The target is the ferredoxin subunit of a non-heme iron oxygenase from a Chloroflexaceae bacterium.

Target sequence: MSPVRVASVADVPEGSAHTVEVNGHTIVIVHAGGAFYALDNTCSHADASLGEGEVDSDEMTIECPLHGSLFSLETGKPRTLPAYEPVATYPVTIENGELFVEYSD

Starting nanobody, numbered sequentially along the chain: EVQLVESGGGLVEAGGSLRLSCVASGLTFSLSVMAWFRQVPGQEREFVSHIIWEVGDTYYADSVKGRFTISRDNAKNAMYLQMNELKPDDTAVYYCAAVRVVSGRLGGAEAYDFWGQGTQVTVSS

A model of the two together, with the target as the first chain:
Amino acid sequence: MSPVRVASVADVPEGSAHTVEVNGHTIVIVHAGGAFYALDNTCSHADASLGEGEVDSDEMTIECPLHGSLFSLETGKPRTLPAYEPVATYPVTIENGELFVEYSD
Amino acid sequence: EVQLVESGGGLVEAGGSLRLSCVASGLTFSLSVMAWFRQVPGQEREFVSHIIWEVGDTYYADSVKGRFTISRDNAKNAMYLQMNELKPDDTAVYYCAAVRVVSGRLGGAEAYDFWGQGTQVTVSS
Repeated sequence: MSPVRVASVADVPEGSAHTVEVNGHTIVIVHAGGAFYALDNTCSHADASLGEGEVDSDEMTIECPLHGSLFSLETGKPRTLPAYEPVATYPVTIENGELFVEYSD
Repeated sequence: EVQLVESGGGLVEAGGSLRLSCVASGLTFSLSVMAWFRQVPGQEREFVSHIIWEVGDTYYADSVKGRFTISRDNAKNAMYLQMNELKPDDTAVYYCAAVRVVSGRLGGAEAYDFWGQGTQVTVSS
């Protein structure tokens, strides 16, 4: 199982989110706090794109744009209602200015 | 063998400036990230700043943001730390660190495979 190249580091500046599709599955890549995170893009509470939500680099969260639930970038766990189930997270690596995600179904 | 050599440390009065250098040699591969850490005796190494090598993106610990500037010279395989408005609390041994493949974890010392021997920075009041 090999890491999948998903984006260039240049495409995801600090404080931003970038959505990519890996084998038909949508993942959001977030650059915050000097690090990169990968999460399932679909909010666990509603059919909404986390990649369209606001990134908070101080709190290390991304906000679901539909209902405002805050998800931890590090763990995928919701910090606020109405979401109460986590989204999946994936390891991210950097090599030669490129971002890779270790994705397995 | 990869070697990182720091230089530029020394004694400086509070409010002064220093410029640290780190030169990498023995590279048979591209580095992904280089970083500065610092350590006060009896404490763990503290992250200061990193630069993502290929693209030049930088990140700073809150304690140094606005006062320190990290930069690089790709042709020389060199990284620099310009330290301005130095405070006695900045006194530490400063280490250069590097890694070929970065996990997506926060920039802790465990993420880095290569380390220099350190250079002492002392800020007097």

All structures and outcomes here are a model's predictions, plausible but not verified by measurement.

The first mutant carries G104S in the nanobody's CDR3, and the modelled interaction gets weaker. Serine adds a small polar side chain and restricts the backbone more than glycine does. Neither version has a reliable placement on the target, so contacts cannot explain the drop. The starting nanobody remains the parent, the best design so far on which each mutant is built.

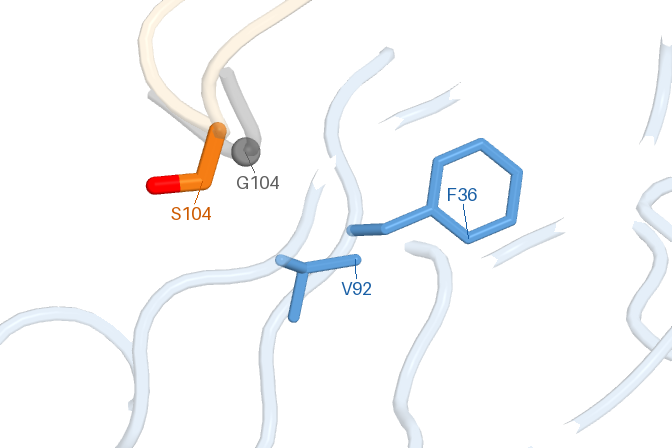
G104S with target residues F36 and V92, showing the old side chain in gray, the new one in orange and the target's residues in blue. Each close-up shows one of several predicted models, with close polar atoms joined by dashes; some don't hold up in repeat predictions, and the text doesn't count them.

Pairing Y59H in CDR2 with R100D in CDR3 also weakens the modelled interaction. One replacement shrinks an aromatic ring and the other reverses a charge, but the binding geometry stays uncertain and neither can be singled out.

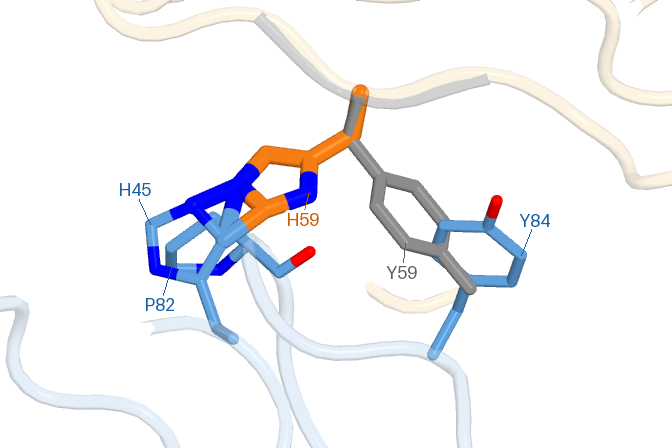
Y59H with target residues H45, P82 and Y84, with the parent overlaid on the mutant's pose.

With I52S in CDR2 and L106K in CDR3, the predicted interaction is again weaker than the parent's. Both trade a hydrophobic side chain for a polar or charged one, and there is still no dependable interface to interpret.

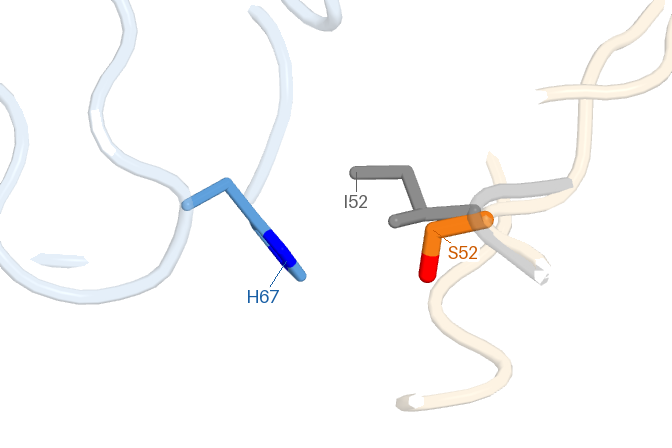
I52S and target residue H67, with the parent superimposed on the mutant's pose.

Y59L alone gives a weaker modelled interaction too. Leucine is hydrophobic but lacks tyrosine's ring and hydroxyl. Without a settled pose, it is unclear which difference matters.

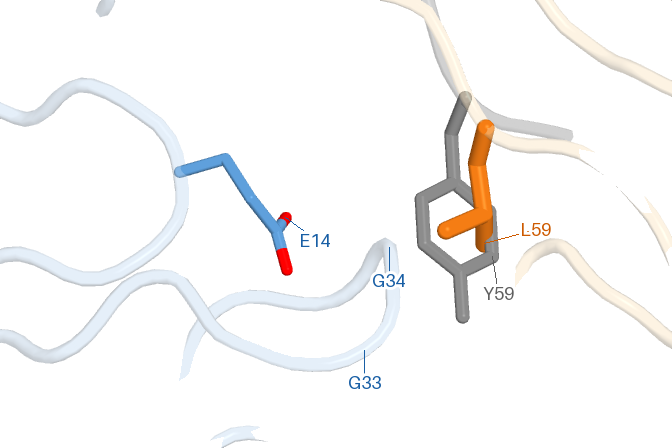
Y59L with target residues E14, G33 and G34.

The next mutant combines Y59R with G104A, and the computed interaction weakens. A positive charge in CDR2 and an extra methyl group in CDR3 leave the placement unresolved, so the starting sequence stays the parent.

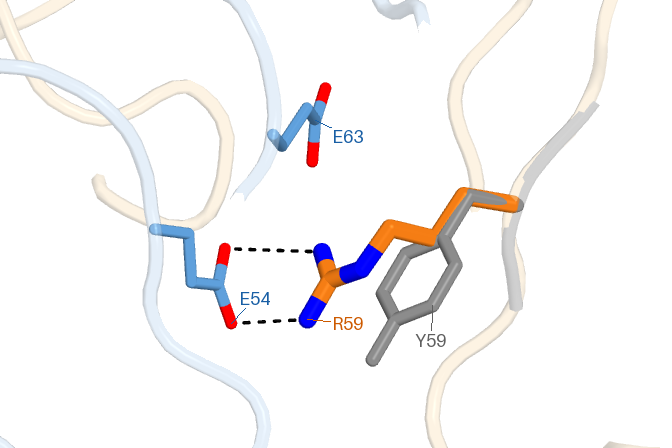
Y59R with target residues E54 and E63, with the parent laid over the mutant's pose.

D57W, in CDR2, makes the modelled interaction far stronger. The nanobody now takes up a well-defined position, with W57 lying against the target's V9 and A10 in a helix, V12 and P13 in the following loop, and H31 on a strand. This patch is mostly nonpolar. A broad indole ring can plausibly cover it, whereas a short, charged aspartate would be costly to bury there. This mutant becomes the parent.

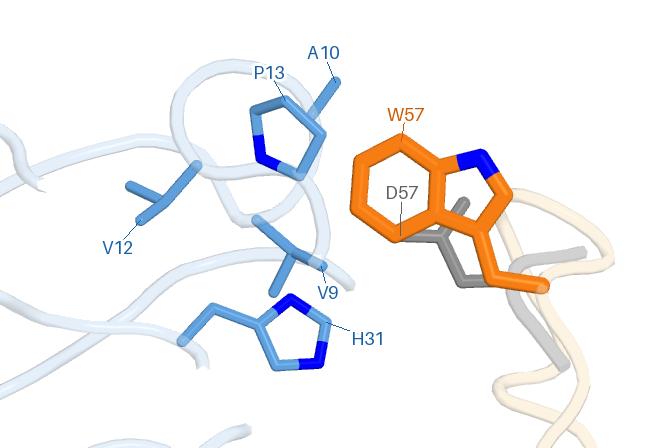
D57W with target residues V9, A10, V12, P13 and H31.

Adding S32P in CDR1 and E54I in CDR2 leaves the predicted interaction far weaker. In the parent, S32 grazes the target's I94, E95 and N96, while E54 rests on its G97. The mutant has no trustworthy pose. Proline may distort CDR1, since it constrains the backbone and removes an amide hydrogen, but its effect cannot be separated from the isoleucine's.

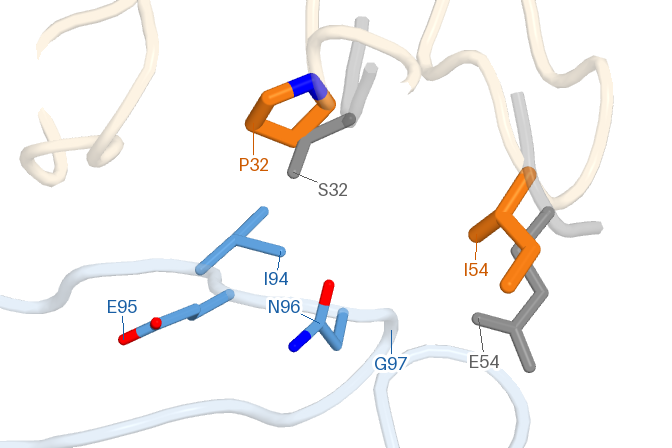
S32P and E54I with target residues I94, E95, N96 and G97.

Y59G together with L106I sharply weakens the modelled interaction. The parent's Y59 lies across the target's G33 and G34, and L106 just reaches G34. After the replacements, the placement becomes uncertain. Glycines leave their backbone open for a flat ring to rest on, so losing the tyrosine seems the likelier cause, though it is not tested alone here.

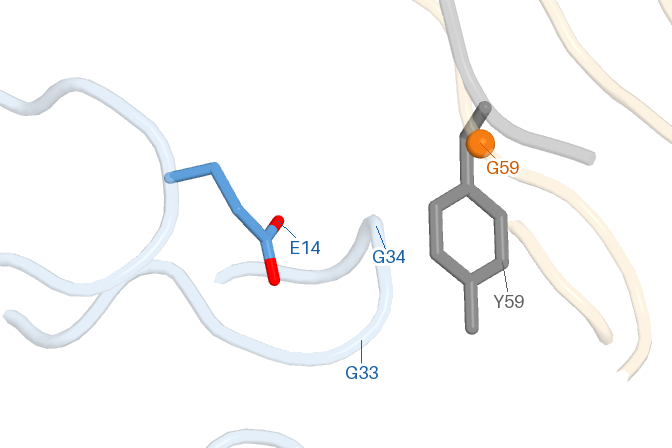
Y59G with target residues E14, G33 and G34.

Under the single replacement W57L, the modelled interaction gets much weaker. Tryptophan spans the target's V9, A10, V12, P13 and H31, but with leucine the nanobody no longer settles in one place. Hydrophobic character alone is apparently not enough, and the patch may need the reach of a large, flat ring.

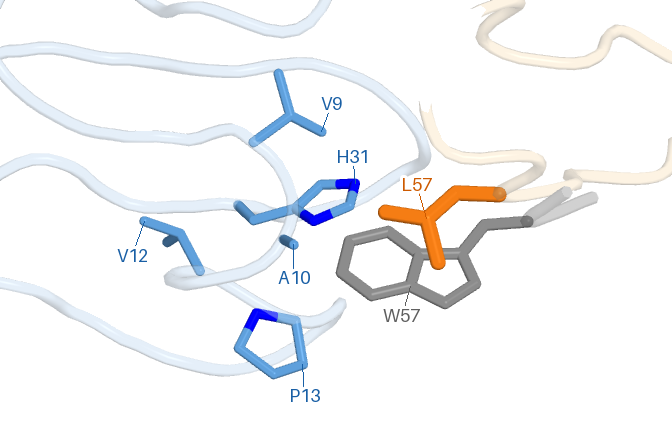
W57L with target residues V9, A10, V12, P13 and H31.

A mutant with I52E and R100F has a far weaker predicted interaction. The parent's I52 sits against the target's F36, and R100 forms a salt bridge with its E95. The replacements put a charge beside a nonpolar ring and take away the positive half of an ion pair. Either could explain why the pose is no longer well defined.

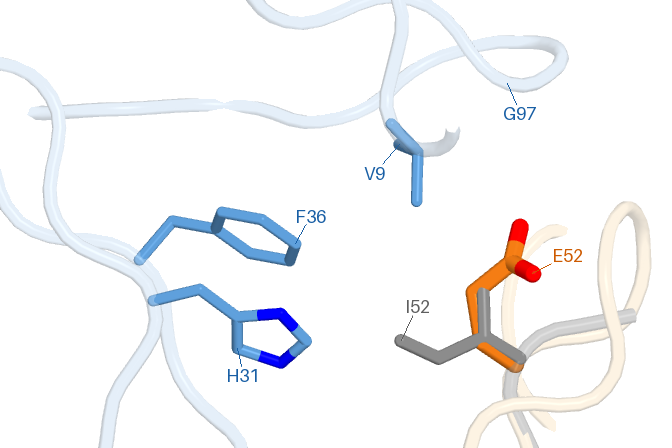
I52E with target residues V9, H31, F36 and G97.

W57N greatly weakens the computed interaction as well. Asparagine is small and polar, and no reliable pose survives the loss of tryptophan's packing around the target's V9 and P13. Since asparagine is neutral, the earlier gain from D57W probably reflects more than the removal of a negative charge.

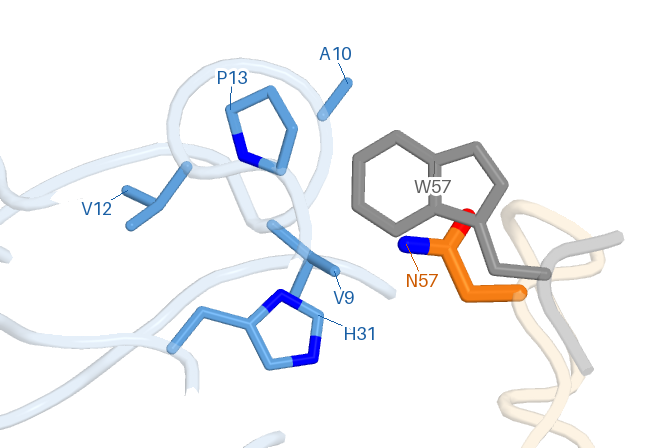
W57N with target residues V9, A10, V12, P13 and H31.

Next come E54S in CDR2 and S103E in CDR3, and the modelled interaction gets stronger. Where the nanobody's E54 rested on the target's G97, the smaller serine only brushes V9 and G97. Position 103 goes the other way, from glancing contact with the target's V92 and T93 to packing against T93. The longer glutamate may reach that strand more easily, or serine may fit better beside the G97 loop. The pair does not reveal which helps, and both are carried into the new parent.

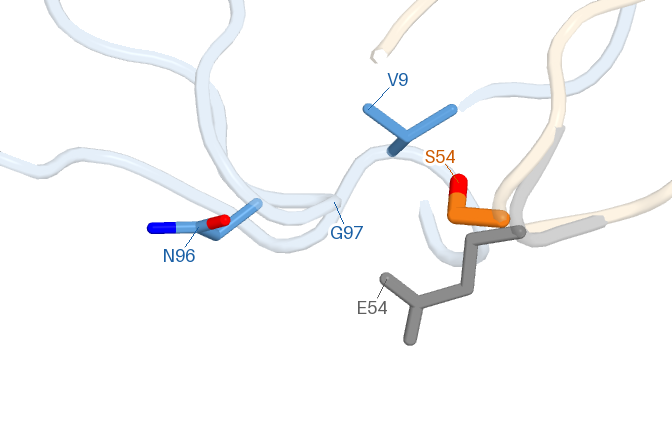
E54S with target residues V9, N96 and G97.

G104D leaves the predicted interaction about the same. The parent's glycine has no consistent contact with the target, and aspartate only skims the target's V92. The new side chain seems to be tolerated without adding anything, so the parent keeps G104.

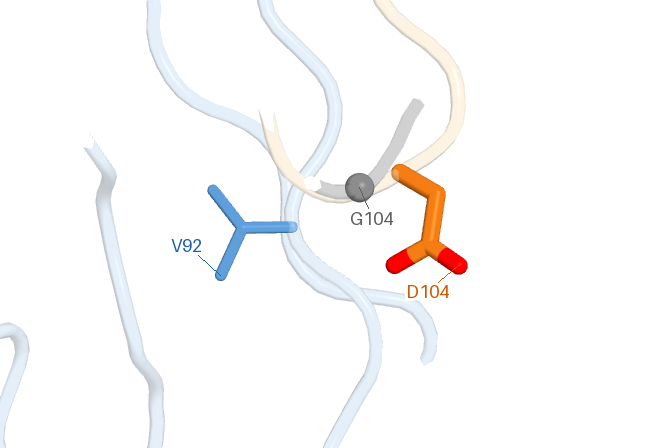
G104D with target residue V92.

I52L and V102A together strengthen the modelled interaction. Their own contacts are preserved: L52 packs against the target's F36 as isoleucine did, and A102 keeps valine's packing and backbone hydrogen bond with the target's I94.

The differences appear elsewhere. The nanobody's G104 gains backbone-to-backbone hydrogen bonds with the target's F36 and V92, and its S32 now presses against I94, although E103 loses its packing on T93. A smaller side chain at 102 may let CDR3 lie closer to the target's strands, but the reshaped side chain at 52 could also contribute. The double mutant becomes the parent.

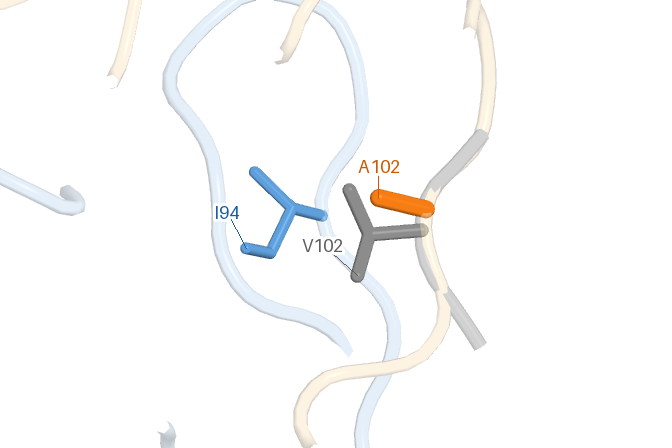
V102A with target residue I94.

With S32I in CDR1, the modelled interaction becomes far weaker. The parent's serine touches the target's I94 and hydrogen bonds to the backbone of I94 and N96. Isoleucine packs against I94 and E95 but has no hydroxyl to make those bonds, and the nanobody's R105 also loses its packing on the target's E74. This spot appears to suit a small hydrogen-bonding group, and extra bulk may shift the wider interface.

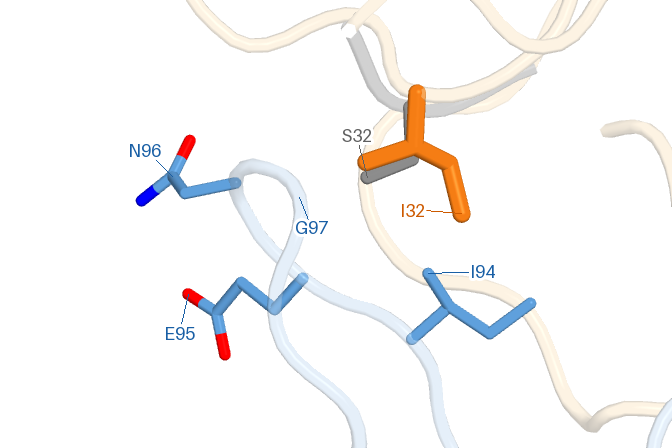
S32I with target residues I94, E95, N96 and G97.

Combining S30G in CDR1 with A111V in CDR3 leaves the computed interaction essentially unchanged. Neither position has a steady target contact in the parent. In the mutant, G30 lightly touches the target's N96 and V111 still has no partner. The nanobody's L106 gains packing against the target's I94, while S32 loses both its packing and its hydrogen bond to that residue. These shifts may offset each other, and neither replacement is kept.

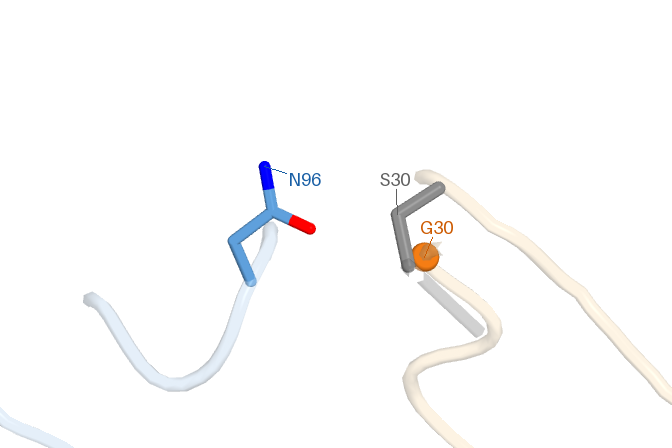
S30G with target residue N96.

W57I with the reversion A102V makes the predicted interaction much weaker. In the parent, W57 covers the target's nonpolar patch and A102 pairs with the backbone of its I94, but the mutant cannot be placed reliably. Earlier parents held a clear pose with V102, while leucine or asparagine at 57 was enough to lose it. That points to the missing tryptophan as the likely main cause.

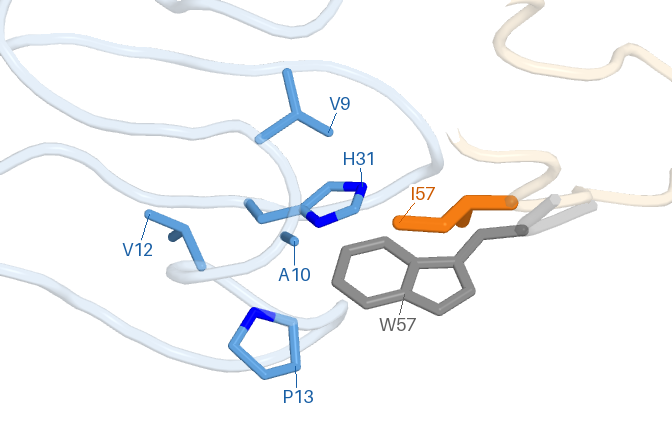
W57I with target residues V9, A10, V12, P13 and H31.

The best design overall carries I52L, E54S, D57W, V102A and S103E. Its modelled interaction is far stronger than the starting nanobody's, and its interface is confidently predicted.

Final sequence: EVQLVESGGGLVEAGGSLRLSCVASGLTFSLSVMAWFRQVPGQEREFVSHILWSVGWTYYADSVKGRFTISRDNAKNAMYLQMNELKPDDTAVYYCAAVRVAEGRLGGAEAYDFWGQGTQVTVSS

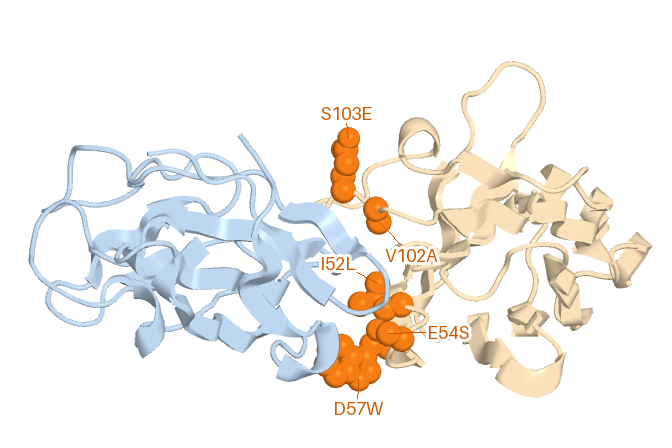
The whole final complex, with the target in pale blue, the nanobody in pale orange and the side chains that differ from the start as orange spheres.

Against this target, the predictions favor above all a large aromatic side chain at nanobody position 57, where tryptophan covers the target's V9, A10, V12, P13 and H31. The rest of CDR2 extends that packing. V55 meets the target's V9 and A10, an aliphatic leucine or isoleucine at 52 meets F36, and the rings of H50 and Y59 rest on the glycine loop, H50 at G34 and Y59 at both G33 and G34.

Along the target's strands, the predictions favor small residues and hydrogen bonds to the backbone. The nanobody's S32 bonds to the target's I94 and N96, A102 to I94, and G104 to F36 and V92. Around these, V101 packs against the target's E95, and the long side chain of R105 lies against Y37 and E74 while bonding to the E74 backbone. Serine at 54 and glutamate at 103 are favored as a pair, as are leucine at 52 and alanine at 102.

The clearest things to avoid are a smaller side chain at 57, whether polar or aliphatic, and a bulky nonpolar one at 32. Proline at 32, a charge at 52, and loss of the ring at 59 or the arginine at 100 also look unfavorable in the modelled interface, though each of those warnings rests on a double mutant.